The target was large ribosomal subunit protein uL29 from a Candidatus Aminicenantes bacterium.

Target sequence: MKAKEIRAMPQSEIESKISEFQDKLFKQRIQKSLGQTENPYKIKQTKKDIARLLTILAEKRSENGESEPNTKNTPTGKEK

Starting antibody Fv, with VH and VL each numbered sequentially: VH: DVQLQESGPSLVKPSQTLSLTCSVTGDSITSGYWSWIRKFPGNRLEYMGYVHGDGSTYYNPSLKSRISITRDTSKNQYYLDLNSVTTEDTATYYCANTVRGYWGQGTLVTVSA VL: DIVLTQSPATLSVTPGNSVSLSCRASQSVSNLLHWYQQKSHESPRLLIKAATTLESGIPSRFSGSGSGTDFTLSINSVETEDFGMYFCQQLSSYHETFGGGTKLEIK

In silico complex, binder last:
């Protein structure tokens, strides 16, 4: 998935997609362990998609002031 | 020959943290899915979660934020922490690699005042 | 959650006869289903992996069939050592689930 597409999604949809792709990754790894797939590129691509989704989710949460400690002073969104 | 063995207390008081260790021999925990599963009185099995060899984790939503599964690759061990236990957490706890079908012996943990 | 429903709950059989145990999934799990035997005070023993593949060291009287939502464990000519609990496990999702089990007992 492209980052632009993910940024257009609401936070709840991003969270749902992460769960979907974690399930996909699990299935791909299980199938590989059982000798049922020979395409390791699919696992790598799914991992990349999950990482991208997580990164953008963290960005959206930070913009909303959720969960992450902020080491910057909050005094001013007013920079000239 | 792969062996998994649970260790930890057999009795825990309500509101305390249940902590178990799984020692793995014959295989490295740096790959694969390493899980905790519990069997309640009445023989119902519940999948609690895993830590993967890449460090990623999954936790059963029914355990909410009470569960943590961690590992120490230098000791080839992984761990269960279950916070704020109640008598409903009394069960036999297994460590397992369910993909490969490897299970520990199981350890009965009783939660009692 | 993917619900696995095993039937019957208890199966009584005379040694030498053959039996079939059922596991039904609430949604497709493709072939990502394992079968286990568990005797009293023992850890689960993997019998069949991926619905149909006999695990190394398991007697050939055990076999698995099915895919999708309907799975069967068959035991040809049951021996006295086969009595105990049998359960299925799905691995198509990282939220793995287990069947309620079938108790195989002597008739």
């Amino acid at each position: 998935m492209k980052a632009k597409e993910i940024r257009a999604m609401p936070q709840s949809e991003i969270e749902s997609k992460i769960s979907e792709f974690q399930d996909k990754l699990f299935k791909q790894r299980i199938q590989k362990s059982l000798g049922q797939t020979e395409n390791p590129y699919k696992i790598k691509q799914t991992k990349k998609d999950i990482a991208r989704l997580l990164t953008i989710l963290a960005e959206k949460r930070s913009e909303n002031g959720e969960s992450e400690p902020n080491t910057k002073n909050t005094p001013t969104g007013k920079e000239k | 020959d792969v062996q998994l063995q649970e260790s930890g207390p057999s009795l825990v008081k309500p509101s305390q943290t249940l902590s178990l260790t799984c020692s793995v021999t014959g295989d490295s925990i740096t790959s694969g899915y390493w899980s905790w599963i519990r069997k309640f009185p009445g023989n119902r099995l519940e999948y609690m979660g895993y830590v993967h060899g890449d460090g990623s984790t999954y936790y059963n939503p029914s355990l909410k934020s009470r569960i943590s599964i961690t590992r120490d690759t230098s000791k080839n061990q992984y761990y269960l922490d279950l916070n704020s236990v109640t008598t409903e957490d009394t069960a036999t706890y297994y460590c397992a690699n369910t993909v490969r079908g490897y299970w520990g012996q199981g350890t009965l943990v009783t939660v009692s005042a | 959650d993917i619900v696995l429903t095993q039937s019957p709950a208890t199966l009584s059989v005379t040694p030498g006869n053959s039996v079939s145990l059922s596991c039904r999934a609430s949604q497709s799990v493709s072939n990502l289903l394992h079968w286990y035997q568990q005797k009293s005070h023992e850890s689960p023993r993997l019998l069949i992996k991926a619905a149909t593949t006999l695990e190394s060291g398991i007697p050939s009287r055990f076999s698995g069939s099915g895919s999708g939502t309907d799975f069967t464990l068959s035991i040809n000519s049951v021996e006295t050592e086969d009595f105990g609990m049998y359960f299925c496990q799905q691995l198509s999702s990282y939220h793995e689930t287990f069947g309620g089990g079938t108790k195989l007992e002597i008739k």

All structures and binding effects described here were model predictions, and experiments might show something different.

## Variant 1: VH 33, 59 and 99, VL 94

This variant had phenylalanine in place of VH Tyr33, histidine in place of VH Tyr59, aspartate in place of VH Val99 and leucine in place of VL Tyr94. Predicted binding was stronger than for the starting design, and the variant became the running best.

In VH, Phe33 still lay against the target's Phe26, Arg29 and Ile30, without the tyrosine's hydrogen bond to Arg29. Asp99 kept the contact with target Ile30 and added a hydrogen bond to Ser33, while His59 grazed target Lys72. VL Leu94 gave up hydrogen bonds to target Ser19 but stayed against Gln22, Asp23 and Phe26, its backbone still bonded to Asp23. The lost hydrogen bonds were evidently dispensable in this combination, although no single substitution could be credited.

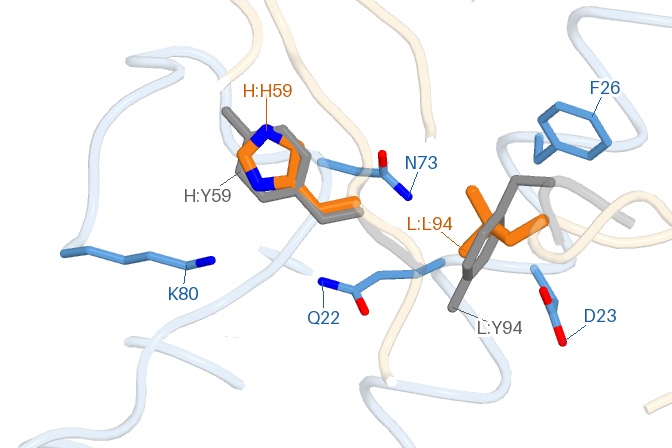
Leucine in place of VL Tyr94 and histidine in place of VH Tyr59 near target Gln22, Asp23, Phe26 and Asn73, with the old binder laid onto the new pose (old side chains gray, new ones orange, target residues blue). Only one of the repeated predictions is pictured each time, with dashes for its possible hydrogen bonds; the text goes by what most predictions agree on, which may be fewer bonds.

## Variant 2: VH 58 and 99, VL 31 and 94

Asparagine in place of VH Tyr58 and phenylalanine in place of VH Asp99 were combined with tyrosine in place of both VL Asn31 and VL Leu94. The modelled interaction became far weaker than that of the running best.

VH Tyr58 and VL Asn31 had only brushed target Lys72 and Gln36, respectively, whereas VH Asp99 and VL Leu94 had made firmer contacts. The variant could not be placed reliably on the target, leaving the cause unresolved.

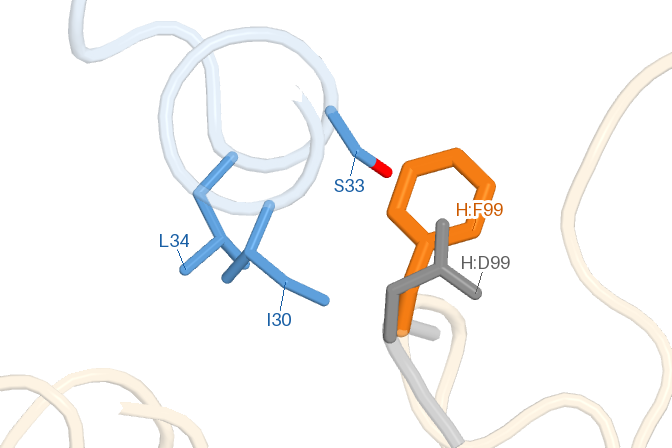
Phenylalanine in place of VH Asp99, laid onto the earlier pose beside target Ile30, Ser33 and Leu34.

## Variant 3: VH 99

On its own, phenylalanine in place of VH Asp99 was predicted to be strongly deleterious. Aspartate had rested against target Ile30 and hydrogen-bonded to Ser33, and no dependable pose emerged without it. Since valine had also been accommodated here, the ring's bulk was a plausible cause. This substitution could have sufficed to explain variant 2.

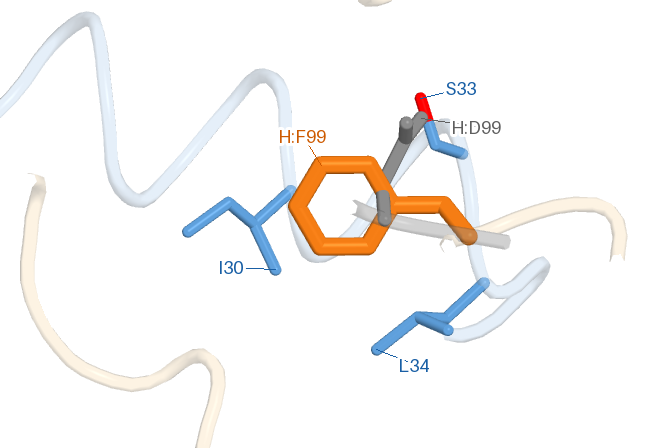
Phenylalanine in place of VH Asp99, with target Ile30, Ser33 and Leu34.

## Variant 4: VL 91

With threonine in place of VL Leu91, predicted binding was much weaker. Leucine, in CDR-L3, had made a nonpolar contact with target Ile30. The new binding geometry was uncertain, but a shorter, more polar side chain would probably have covered that hydrocarbon surface poorly.

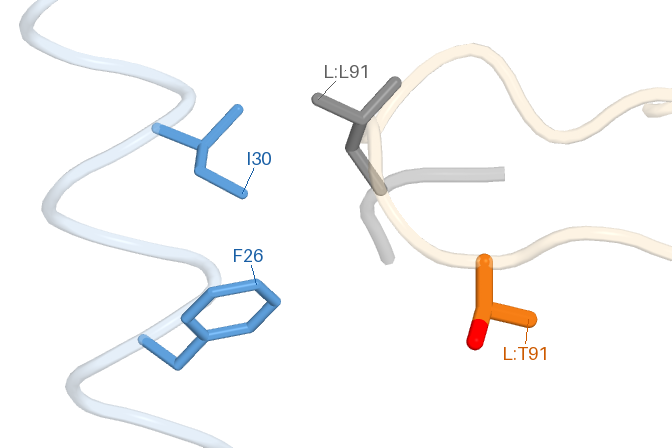
Threonine in place of VL Leu91, with target Phe26 and Ile30.

## Variant 5: VH 54

Asparagine in place of VH Asp54 had a large negative predicted effect. This CDR-H2 aspartate had formed a salt bridge with target Arg29, and the variant yielded no trustworthy pose. Asparagine has nearly the same shape but no charge, which suggested that the charge pairing mattered.

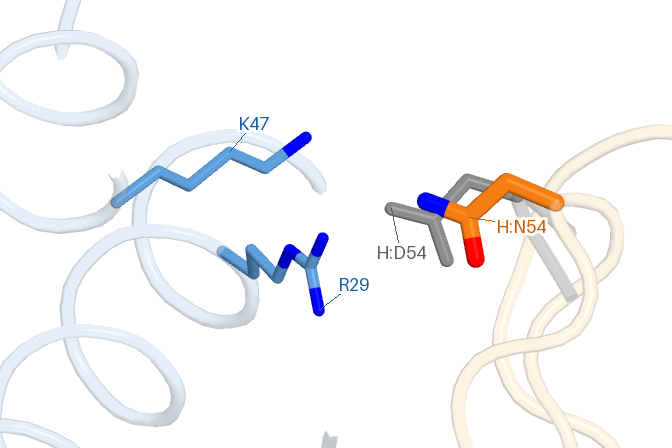
Asparagine in place of VH Asp54, laid onto the earlier pose with target Arg29 and Lys47.

## Variant 6: VH 58, VL 31, 32 and 92

Phenylalanine in place of VH Tyr58 accompanied three VL substitutions: isoleucine in place of Asn31, methionine in place of Leu32 and aspartate in place of Ser92. The modelled interaction weakened sharply.

Of the original residues, only VL Leu32 had been well seated, against target Lys27 and Gln31. Disturbing it may have been costly, but with an unresolved pose and several simultaneous changes, the loss could not be assigned.

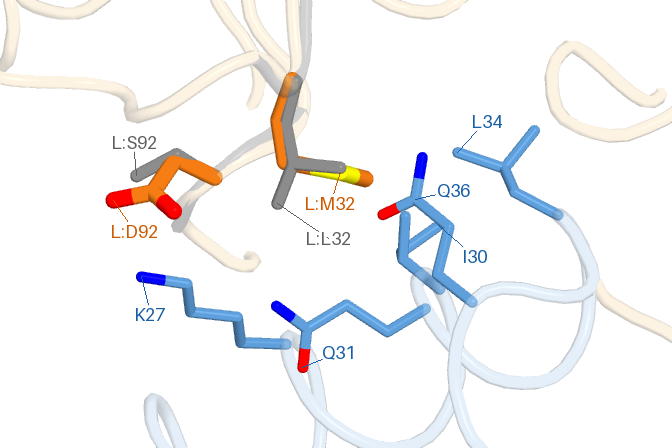
Methionine in place of VL Leu32 and aspartate in place of VL Ser92, laid onto the earlier pose near target Lys27, Ile30, Gln31, Leu34 and Gln36.

## Variant 7: VH 50

Tryptophan in place of VH Tyr50 made predicted binding far weaker. The tyrosine had lain against target Phe26, and the variant had no well-defined placement. Although tryptophan is also aromatic, its fused rings may have been too large for a site shared with several other binder side chains.

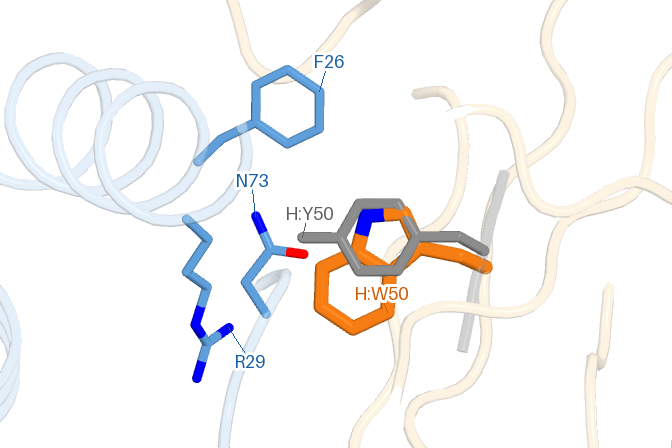
Tryptophan in place of VH Tyr50, laid onto the earlier pose with target Phe26, Arg29 and Asn73.

## Variant 8: VL 93

The predicted effect of glycine in place of VL Ser93 was negative. Serine had made only light contact with target Asp23 and Phe26, yet the pose became doubtful without it. Glycine may have loosened CDR-L3 just where the backbone of neighboring Leu94 bonded to the target.

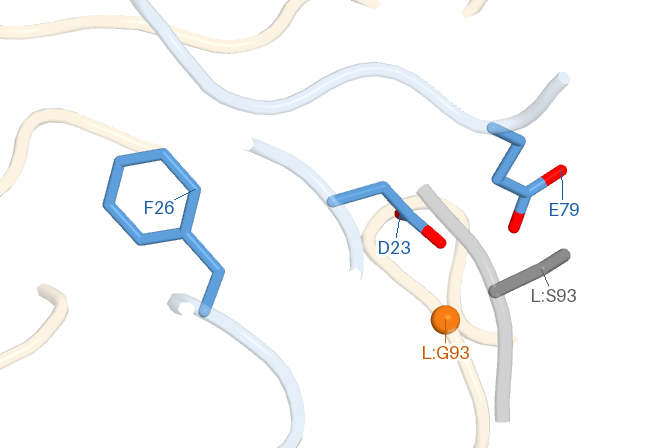
Glycine in place of VL Ser93, with target Asp23, Phe26 and Glu79.

## Variant 9: VL 91

Isoleucine in place of VL Leu91 was predicted to be deleterious. Both isomers contacted target Ile30, so the contacts did not explain the difference. Isoleucine, like threonine, branches next to the backbone, a shape that may have fitted this position less well.

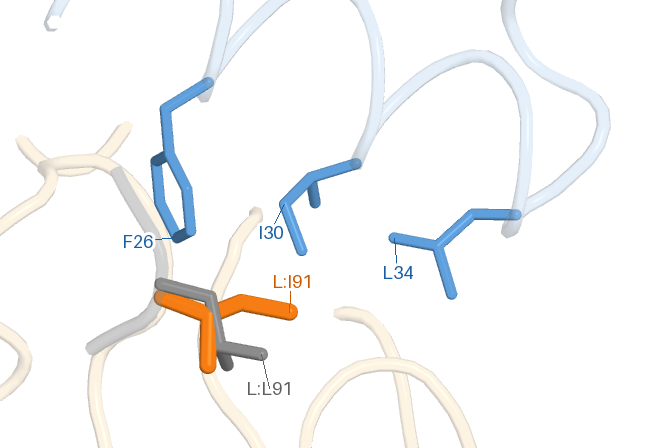
Isoleucine in place of VL Leu91, with target Phe26, Ile30 and Leu34.

## Variant 10: VH 59, VL 34, 91 and 96

This variant carried tryptophan in place of VH His59, phenylalanine in place of both VL His34 and VL Leu91, and methionine in place of VL Glu96. Together they were predicted to be about neutral, and the running best stood.

VL Phe34 met target Leu34 more fully than histidine had, VL Phe91 retained the contact with Ile30, and VL Met96 retained that with Phe26. VH Trp59 skimmed target Lys72 and Asn73. These nonpolar side chains were tolerated as a set, though gains and losses may have cancelled.

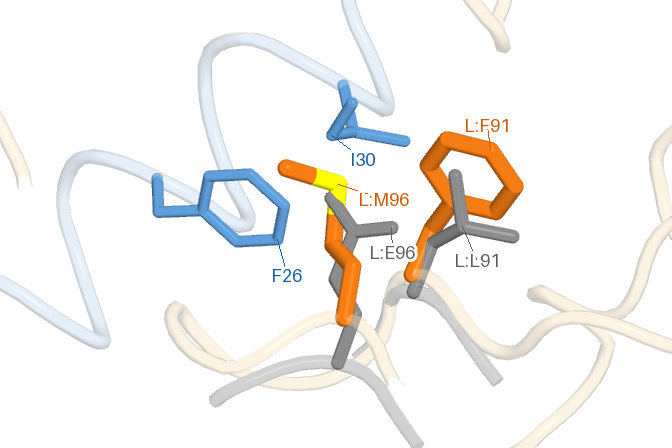
Phenylalanine in place of VL Leu91 and methionine in place of VL Glu96, with target Phe26 and Ile30.

## Variant 11: VL 92

Predicted binding was weaker with aspartate in place of VL Ser92 alone. Serine had sat at the fringe of target Phe26 and Lys27. A carboxylate might have paired with the lysine, but no reliable pose supported this, and charge near the aromatic ring may instead have been unfavorable. The loss was smaller than in variant 6, suggesting that other substitutions had contributed there.

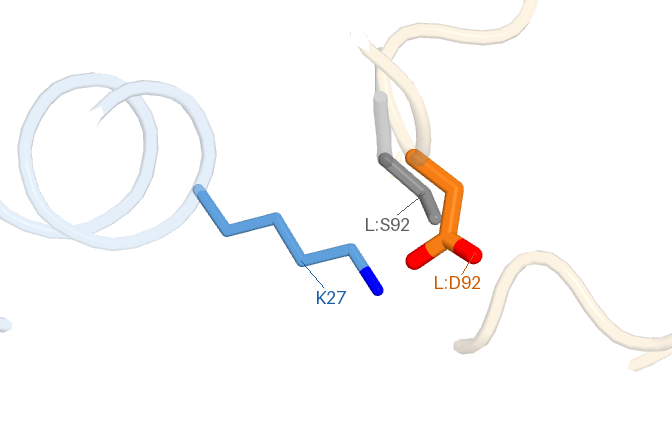
Aspartate in place of VL Ser92, with target Lys27.

## Variant 12: VH 57

Serine in place of VH Thr57 weakened the modelled interaction greatly. Threonine had only glanced off Lys72, Asn73 and Thr74 in a target loop, and the variant's placement was uncertain. Such slight contacts did not account for the result; the lost methyl group may have helped to shape CDR-H2.

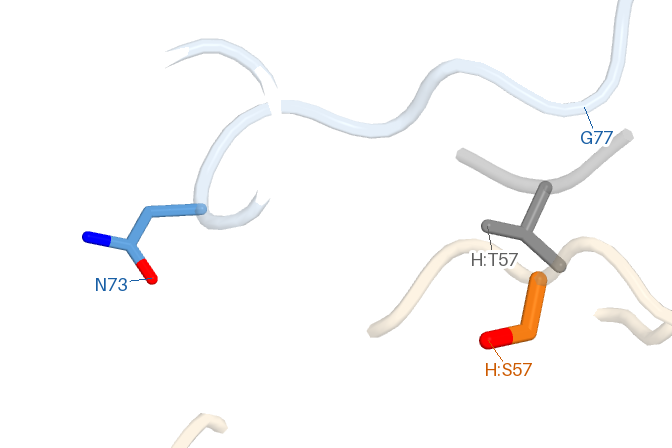
Serine in place of VH Thr57, with target Asn73 and Gly77.

## Variant 13: VH 50

Phenylalanine in place of VH Tyr50 left predicted binding essentially unchanged and was not carried forward. The ring still met target Phe26, and nearby VH Ser56 gained a contact with target Pro75. Taken with the tryptophan result, this suggested that ring size mattered more than the hydroxyl.

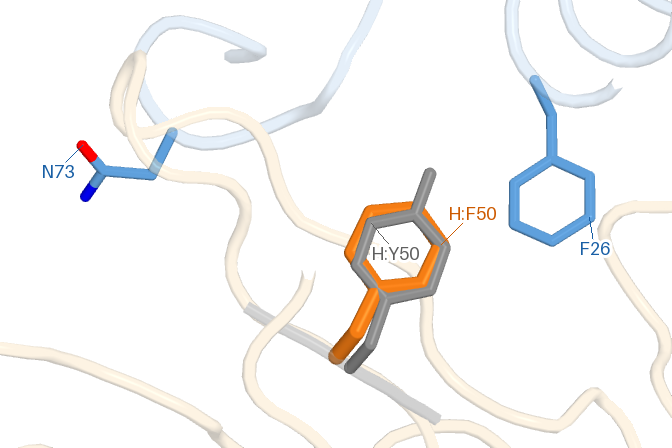
Phenylalanine in place of VH Tyr50, with target Phe26 and Asn73.

## Variant 14: VL 91

Tyrosine in place of VL Leu91 was predicted to be highly deleterious. No credible pose remained to show whether the contact with target Ile30 survived. Phenylalanine had been tolerated in variant 10, so the hydroxyl may have been unwelcome in these nonpolar surroundings, although that variant's other substitutions could have compensated for a large ring.

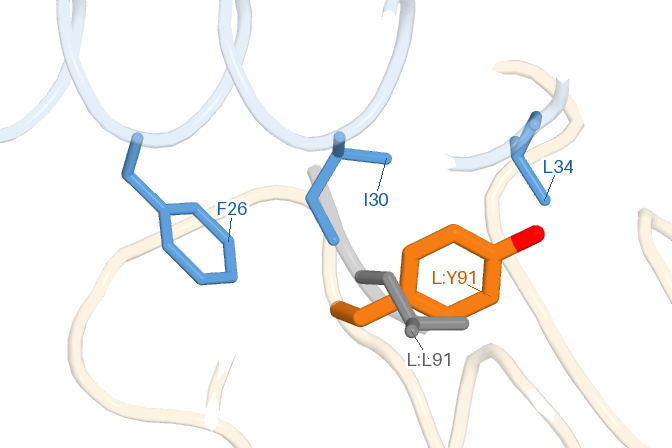
Tyrosine in place of VL Leu91, with target Phe26, Ile30 and Leu34.

## Variant 15: VL 96

With tryptophan in place of VL Glu96, the modelled interaction grew weaker. Glutamate had contacted target Phe26, and tryptophan reached Ile30 as well. New contacts also formed with target Pro75 and Thr76, but VL Leu32 lost its contact with Gln31 and VL Leu94 lost that with Gln22. The large ring seemed to have shifted the interface at its neighbors' expense.

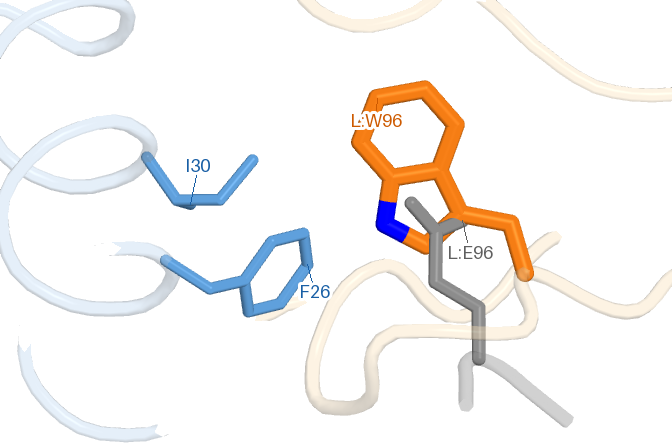
Tryptophan in place of VL Glu96, with target Phe26 and Ile30.

## Variant 16: VL 96

Leucine in place of VL Glu96 had a positive predicted effect and gave a new running best. The contact partner remained target Phe26, so the benefit probably lay in chemistry. Shielding a carboxylate from water against an aromatic ring is costly, whereas leucine offered a nonpolar surface without tryptophan's bulk.

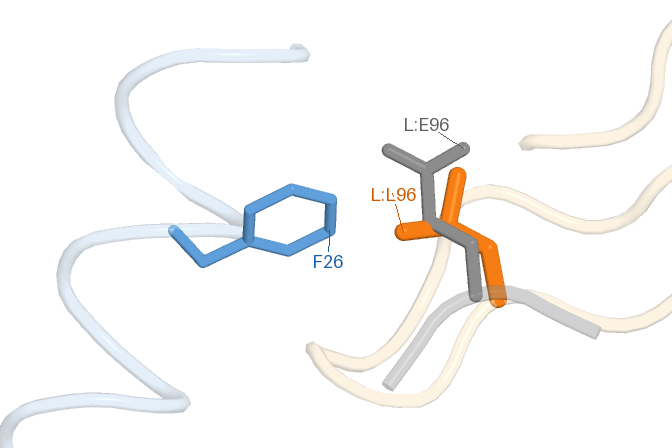
Leucine in place of VL Glu96, with target Phe26.

## Variant 17: VL 95

Proline in place of VL His95, added to the design carrying VL Leu96, strengthened predicted binding and was retained. Neither residue made a persistent contact with the target. Elsewhere, VH Thr57 gained hydrogen bonds to target Gln22 and Thr74, while VH Asp99 lost its hold on Ser33 and VL Leu94 its contact with Gln22. Proline restricts the backbone, so it may have acted indirectly by setting the shape of CDR-L3.

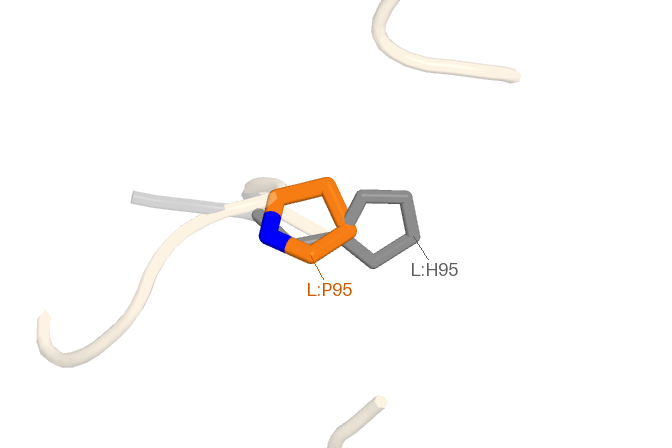
Proline in place of VL His95, with the old binder laid onto the new pose and no target residue close enough to be drawn.

## What the predictions favored

The best design overall was variant 17, which carried VH Phe33, His59 and Asp99 with VL Leu94, Pro95 and Leu96. Its predicted binding was far stronger than that of the starting design, and its interface was modelled with confidence.

Final sequence: VH: DVQLQESGPSLVKPSQTLSLTCSVTGDSITSGFWSWIRKFPGNRLEYMGYVHGDGSTYHNPSLKSRISITRDTSKNQYYLDLNSVTTEDTATYYCANTDRGYWGQGTLVTVSA VL: DIVLTQSPATLSVTPGNSVSLSCRASQSVSNLLHWYQQKSHESPRLLIKAATTLESGIPSRFSGSGSGTDFTLSINSVETEDFGMYFCQQLSSLPLTFGGGTKLEIK

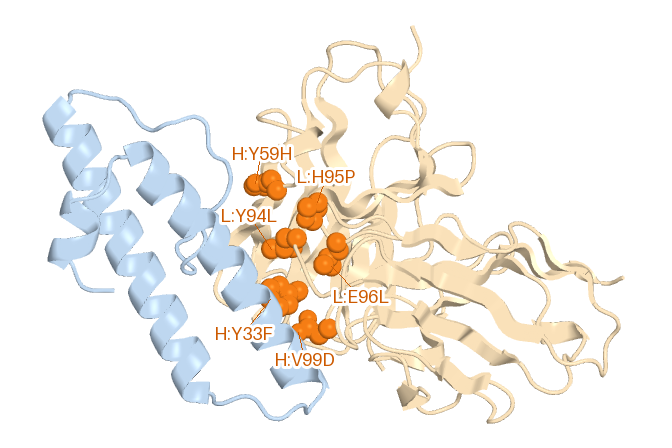
The whole final complex, with the target pale blue, the binder pale orange and side chains that differ from the start as orange spheres.

The predictions favored a closely fitted nonpolar surface around the target's helical Phe26 and Ile30. VH Phe33 covered both, a single aromatic ring at VH 50 and leucines at VL 94 and 96 met Phe26, and VL Leu91 met Ile30. Alongside, VL Leu32 lay against target Lys27 and Gln31, while VL His34 and Lys49 contacted target Leu34.

Polar groups were favored around this core. Target Arg29 called for a negative charge at VH 54. VH Thr57 and His59 hydrogen-bonded to the target loop from Lys72 to Thr74, and framework VH Arg71 formed a salt bridge with target Glu79. Within CDR-L3, the preferred residues were serines at 92 and 93 and proline at 95.

The predictions disfavored excess bulk at VH 50, VH 99 and VL 96, hydroxyl groups or branching next to the backbone at VL 91, and charge at VL 92 or 96. They also argued against removing the charge of VH Asp54 or trimming VH Thr57 and VL Ser93, where even small changes weakened the modelled interaction.